Biochemist: Which surface of the target, a bacterial YbjN domain-containing protein, does this minibinder cover?

Target sequence: MAWLAESSSSAPHNPVDALEQLVSANEWPFERIGEDEIAFGVGGSHVQYQLWFGWHEGAGALEFRCAFDLGVPDRRYAEICEVMARVNEQLWIGHFEATPTESQITFRHTMLLGSGSPAAHPKLETLVEVALAACERCYPAFMLLLWGGKKPEDAVAAAMLETVGEA

Starting binder sequence: SNRERYRGIFKILEVDEEYAILEDEDGNEYDVNVKKSPSFALFVKLMGKDELVGKIYDVTYEYDEEDGALIIVKIHRQVPVEN

A model of the two together, with the target as the first chain:
């Protein structure tokens, strides 16, 4: 019986605990909302990001969101959707979404962690880094559409040239 | 982050990667610290000054009391220039 007992290891089962350690180590301003949610800000190269994690304990799922504010007017929503479709095609994880009632464009990804081994601190840090890199790479496409008046395919194409030729 | 935000319509008179000069509807001129406006700085880099000078934008901005300049927070739209 005892030798078959589940591991009595003190490894954390709530990934928000590990996330709090991560954001504290990076000195990012944050707010923990109960046991299962954490929100924090990260300064990007060009814009501030609002990050959020939510732990769905019953499902063993960790939901992640990263948002930035470019102002999405209702009349431009179809064009935003086209840019999102083109950008999302390039992503291997996560996706961008927006709603007509919000000013923000949101990157979202959900991890199914299960009951086995909760995500280790390095995996959660990697997720944040991958998400921020995706946001940094794709932000110019949304900016060129919304601020620069570019057509969707031109906005995406110009954003890709910038990332390749960035000095 | 506790700075009060304002909204205004400005014509770009001059712009580069460090500073800009804007003109409001009454003809008053304002300096912009482009380096302290990181989204606007990216916009300037991507569009180029030749495409921006003479254009009119509806923007959200803050005052930078330290520099006596504006910080551009967000562009809402380009305002048509009368031809």
């Amino acid at each position: 019986m005892a030798w078959l007992a589940e591991s009595s290891s003190s490894a954390p089962h709530n990934p928000v605990d590990a996330l709090e350690q991560l954001v504290s180590a990076n000195e990012w301003p944050f707010e923990r909302i109960g046991e299962d949610e954490i929100a924090f800000g990260v300064g990007g190269s060009h814009v501030q990001y609002q990050l959020w994690f939510g732990w769905h304990e019953g499902a063993g799922a960790l939901e992640f969101r990263c948002a930035f504010d470019l102002g999405v007017p209702d009349r431009r929503y179809a064009e935003i959707c086209e840019v999102m479709a083109r950008v999302n095609e390039q992503l291997w994880i996560g996706h961008f979404e927006a709603t007509p009632t919000e000013s923000q464009i949101t990157f979202r990804h959900t991890m199914l962690l299960g009951s086995g081994s909760p995500a280790a601190h390095p995996k959660l840090e990697t997720l944040v880094e991958v998400a921020l890199a995706a946001c940094e790479r794709c932000y110019p496409a949304f900016m060129l559409l919304l601020w620069g008046g570019k057509k969707p395919e031109d906005a995406v194409a110009a954003a890709m040239l910038e990332t390749v030729g960035e000095a | 982050s506790n700075r009060e935000r304002y909204r205004g319509i400005f014509k770009i008179l001059e712009v580069d990667e460090e500073y800009a000069i804007l003109e409001d509807e009454d003809g008053n001129e304002y300096d912009v610290n482009v380096k302290k406006s990181p989204s606007f700085a990216l916009f300037v880099k991507l569009m180029g000054k030749d495409e921006l000078v003479g254009k009119i934008y509806d923007v959200t901005y803050e005052y930078d009391e330290e520099d006596g300049a504006l910080i551009i927070v967000k562009i809402h739209r380009q305002v048509p220039v009368e031809n």

Structural biologist: A largely hydrophobic helical patch from the target's Tyr139 to Gly148, flanked by its His46 and Glu162. The binder lays its first helix across it and its fifth strand beside the target's Trp147. Every structure and outcome here is computed, with nothing measured in a laboratory.

Biochemist: Could L42Y+F43V give the binder a tighter hold?

Structural biologist: No, a much looser hold is predicted. Binder helix residue Leu42 touches the target's His46, Tyr139 and Met143, while Phe43 covers Met143, Trp147 and Gly148. The variant has no reliable pose. Tyrosine may crowd one site, or valine underfill the other.

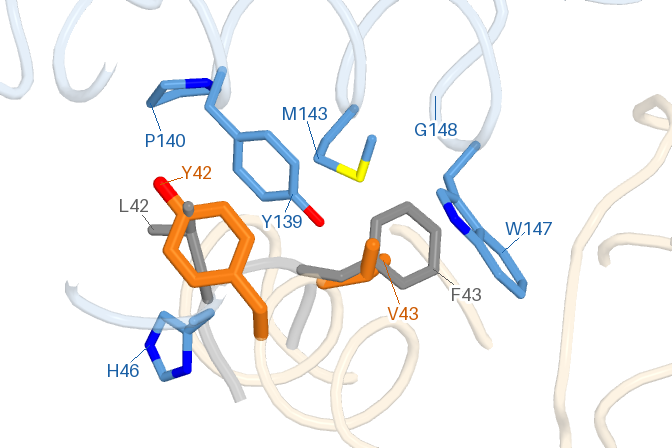
L42Y+F43V near the target's His46, Met143 and Trp147, with old side chains gray, new ones orange and target residues blue. Dashes in these pictures mark polar contacts in a single prediction; only those that persist from model to model count as bonds in the text.

Biochemist: How does S39V+F43T stack up against the current lead, still the starting design?

Structural biologist: Far behind in predicted binding. The binder's Ser39 hydrogen-bonds to the target's His46 and Tyr139. Valine lacks its hydroxyl and threonine lacks Phe43's ring, so either could explain the uncertain placement.

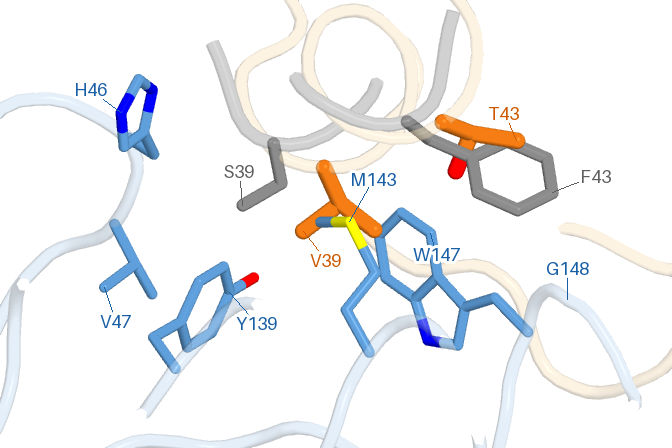
S39V+F43T beside the target's His46, Tyr139 and Trp147.

Biochemist: Is P38V+I75L a better binder?

Structural biologist: No, a far poorer one is expected, without a convincing pose. The binder's Pro38 rests on the target's His46, and strand residue Ile75 meets Trp147 through packing and a backbone hydrogen bond. Both replacements remain hydrophobic, so shape or backbone preference may matter.

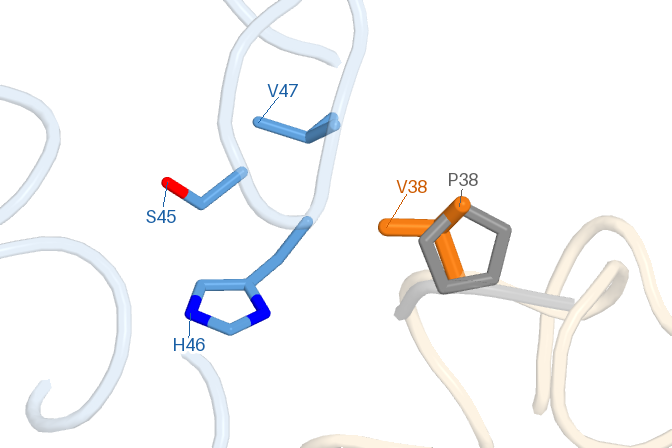
P38V by the target's Ser45 and His46.

Biochemist: How does L42Q+L46D+R77S alter the interaction?

Structural biologist: It is greatly diminished in the model, with no settled pose. The binder's Leu46 lies against the target's Pro140, Leu144 and Glu162, while Arg77 has no steady partner. Making both leucines polar probably spoils hydrophobic packing, and aspartate could repel Glu162.

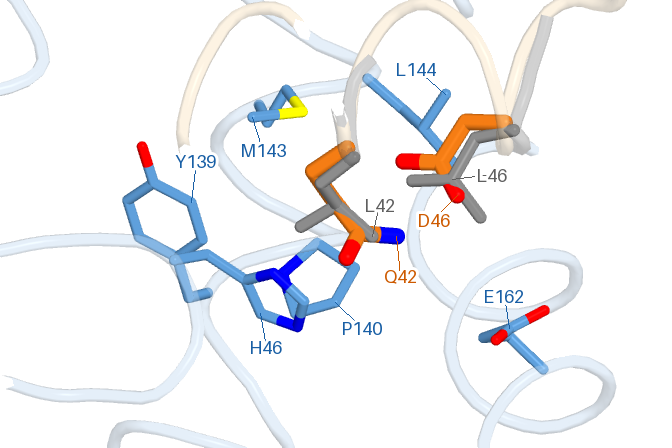
L42Q+L46D facing the target's Tyr139, Leu144 and Glu162.

Biochemist: Could R3K+S39P tighten the hold?

Structural biologist: No, the predicted hold is looser and the pose uncertain. The binder's loop residue Arg3 makes no lasting contact, while proline cannot reproduce Ser39's hydrogen bonding to the target. Their separate effects are unresolved.

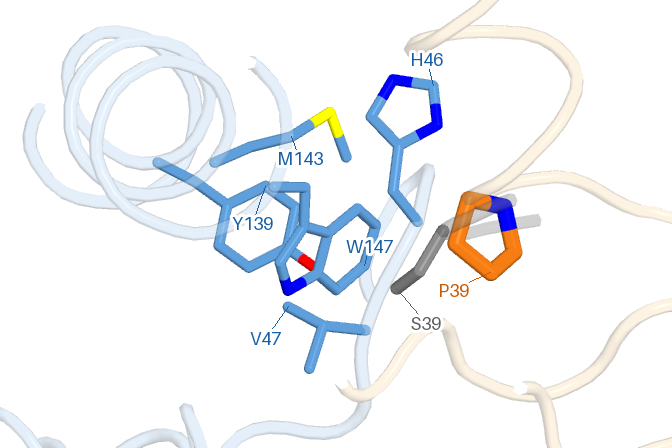
S39P near the target's His46 and Tyr139.

Biochemist: Where does L46T stand against the current lead?

Structural biologist: Far behind, by prediction. This substitution alone leaves the binder without a dependable pose. Short, polar threonine probably cannot cover the target's Pro140 and Leu144 as leucine does, and it suits a helix less well.

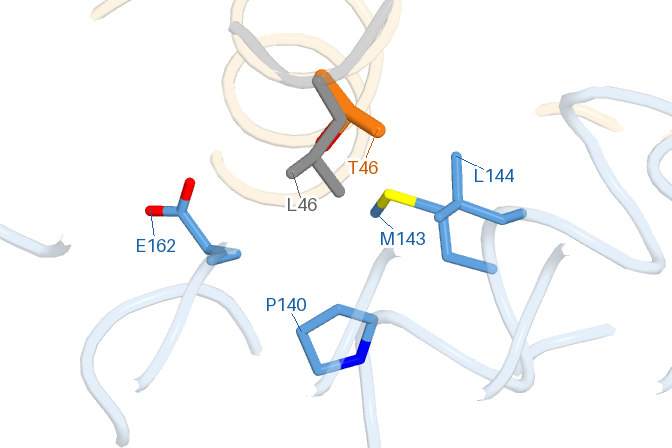
L46T opposite the target's Pro140, Leu144 and Glu162.

Biochemist: Does L46F+E51L+K74R make a better binder?

Structural biologist: No, a much poorer one is predicted, again with no clear placement. The binder's Glu51 has no steady contact, and arginine keeps the charge that Lys74 pairs with the target's Asp69. Suspicion falls on phenylalanine overfilling leucine's site, though it is not isolated.

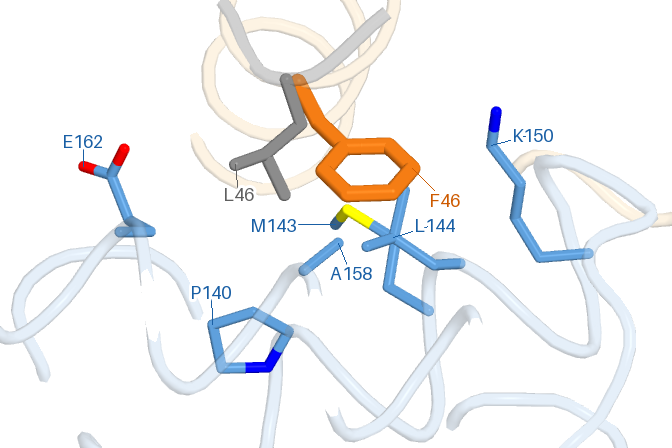
L46F among the target's Pro140, Leu144 and Glu162.

Biochemist: What does I75V do to the interaction?

Structural biologist: It is predicted to enhance it, and this variant becomes the current lead. Valine keeps the packing and backbone hydrogen bond with the target's Trp147, and the binder's Lys74 now touches that residue too. Trimming a methyl group may let the strand settle closer.

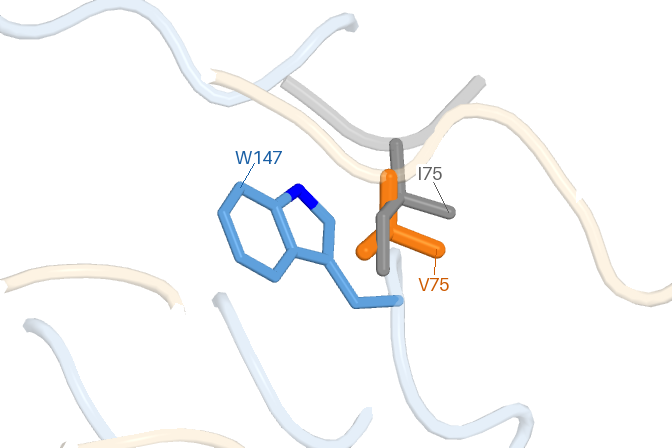
I75V against the target's Trp147.

Biochemist: Could adding S39T+F40Y give a tighter hold?

Structural biologist: No, a looser one is expected. Thr39 touches the target's Tyr139 and Trp147 but loses serine's hydrogen bonds, while Tyr40 only grazes Trp147, as phenylalanine does. The binder's Met47 also leaves the target's Lys150, and the Lys74 salt bridge disappears. These losses may add up.

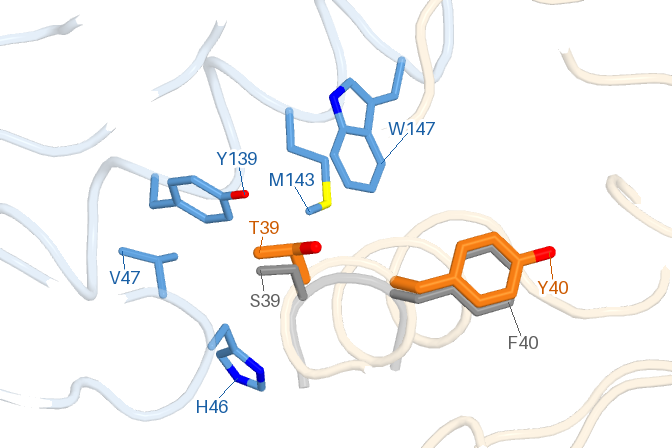
S39T+F40Y near the target's His46, Tyr139 and Trp147.

Biochemist: How does S39P+Q78V compare with the current lead?

Structural biologist: Ahead in predicted binding, so both substitutions join I75V. Pro39 keeps the contact with the target's Trp147 but none of the hydrogen bonds, and Met47 loses Lys150. Neither glutamine nor valine at binder position 78 makes steady contact. The contacts don't explain the gain, and proline's different showing with R3K suggests that context matters.

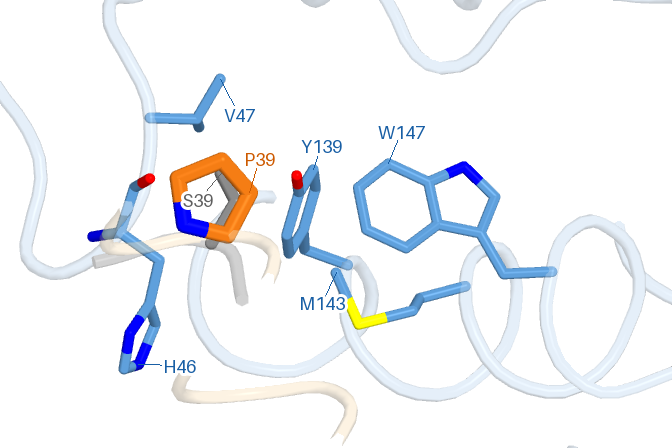
S39P beside the target's Tyr139 and Trp147.

Biochemist: Is F40Y+V73M+V75Y a better binder?

Structural biologist: No, it is modelled as far poorer, with no trustworthy pose. The binder's Phe40 and Val73 only brush the target's Trp147, whereas Val75 sits against it. All three grow, which plausibly crowds the tryptophan.

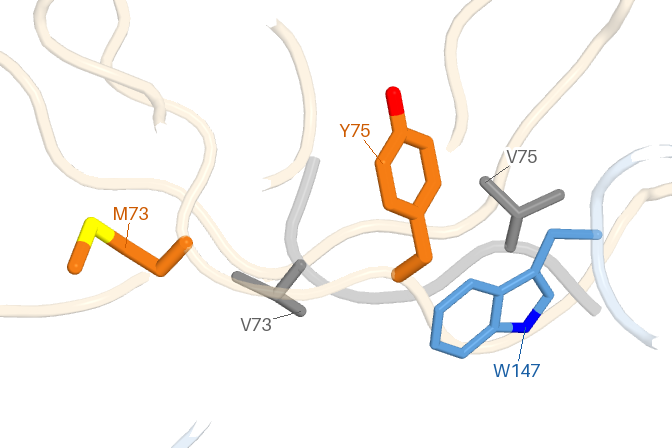
V73M+V75Y near the target's Trp147.

Biochemist: How does F43W+E51Q change the interaction?

Structural biologist: It is sharply diminished in the prediction, and the placement is unclear. Tryptophan may be too large for Phe43's site over the target's Met143 and Gly148. Glutamine also removes the charge behind a salt bridge that the binder's Glu51 now makes with the target's Lys150.

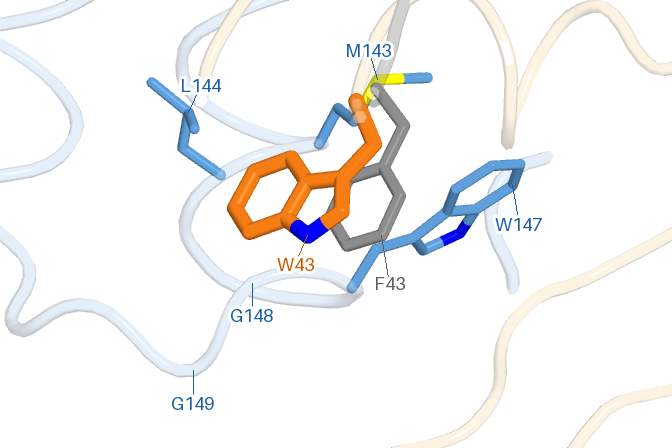
F43W over the target's Met143, Trp147 and Gly148.

Biochemist: Could A41G+R77S+V79R tighten the hold?

Structural biologist: Yes, a tighter hold is predicted, making this the current lead. The binder's Arg77 only skims the target's Arg75, whereas Ser77 packs against Trp147, joined by Val78 and Pro80. Met47 regains Lys150, and position 41 still has no steady contact. The broader coverage of Trp147 may outweigh the costs: Val75 loses its backbone hydrogen bond, Lys74 loses Asp69 and Trp147, and Arg79 sits near the like-charged Arg75.

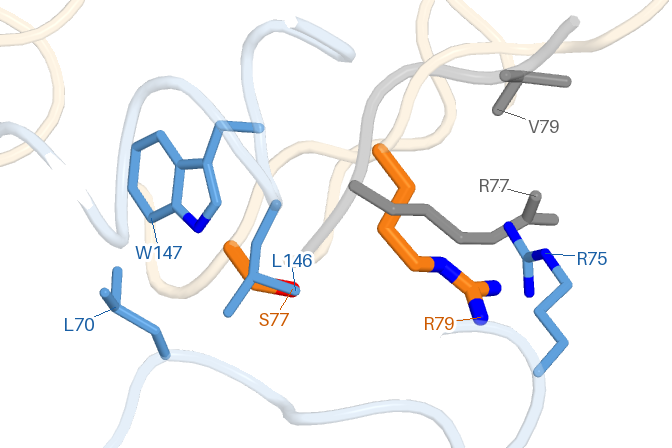
R77S+V79R near the target's Arg75 and Trp147.

Biochemist: How does L42P+L46Q+V75A stack up?

Structural biologist: Far behind in computed binding, with no credible pose. Proline may kink the binder's helix, glutamine brings polarity to the target's Pro140 and Leu144, and alanine offers Trp147 less surface than valine does.

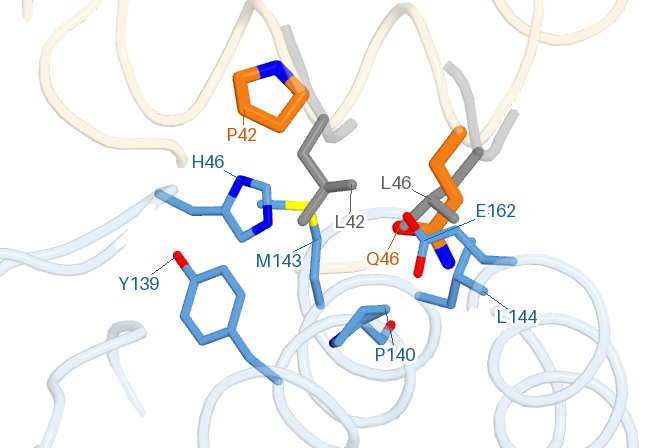
L42P+L46Q facing the target's Tyr139, Pro140 and Leu144.

Biochemist: Does P38K+H76E bind better than the current lead?

Structural biologist: No, far worse by prediction, and its position is unresolved. Flexible lysine replaces the binder's proline against the target's His46, and glutamate replaces a histidine that hardly reaches Trp147. Charge may suit these aromatic neighbours poorly.

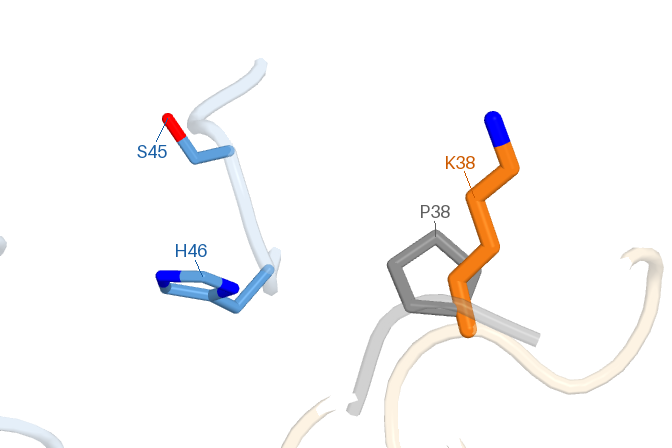
P38K by the target's Ser45 and His46.

Biochemist: What does F43R+P80E do to the interaction?

Structural biologist: The model has it greatly diminished, without a firm pose. The binder's Phe43 and Pro80 both lie against the target's Trp147, and charged replacements probably disrupt that nonpolar packing.

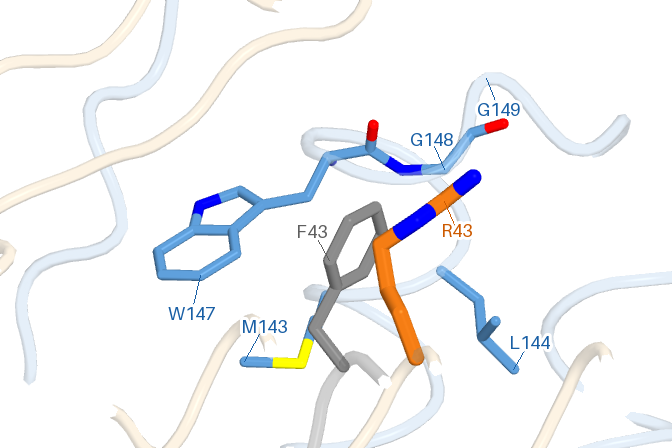
F43R near the target's Met143, Trp147 and Gly148.

Biochemist: Which design comes out best overall?

Structural biologist: The one carrying S39P+A41G+I75V+R77S+Q78V+V79R, with a confidently modelled interface and predicted binding far better than at the start.

Final binder sequence: SNRERYRGIFKILEVDEEYAILEDEDGNEYDVNVKKSPPFGLFVKLMGKDELVGKIYDVTYEYDEEDGALIIVKVHSVRPVEN

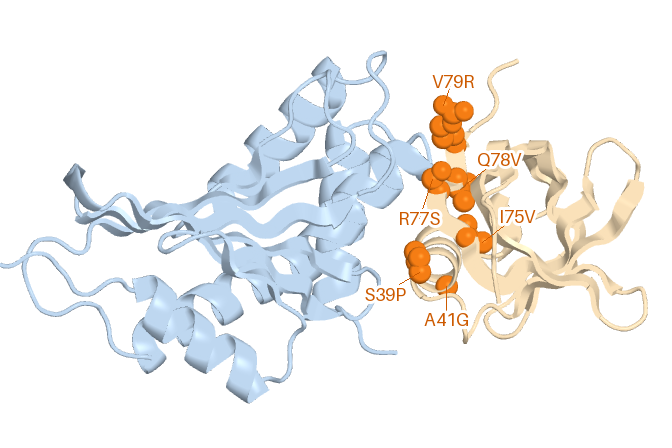
The final complex, with the target pale blue, the binder pale orange and side chains that differ from the start as orange spheres.

Biochemist: So what does this target want from a binder?

Structural biologist: The predictions favor a hydrophobic helix face, with Leu42, Phe43 and Leu46 covering the target's Tyr139, Pro140, Met143, Leu144 and Trp147. The binder's Pro38 meets the target's His46, while Met47 and an acidic Glu51 meet its Lys150. Around Trp147, they favor compact binder side chains: Pro39, Val75, Ser77, Val78 and Pro80.

They argue against making the central helix residues polar, charged, smaller or bulkier, against replacing Pro38, and against a large ring at binder position 75. Only L46T and I75V appear alone, so the other preferences are inferred from combinations.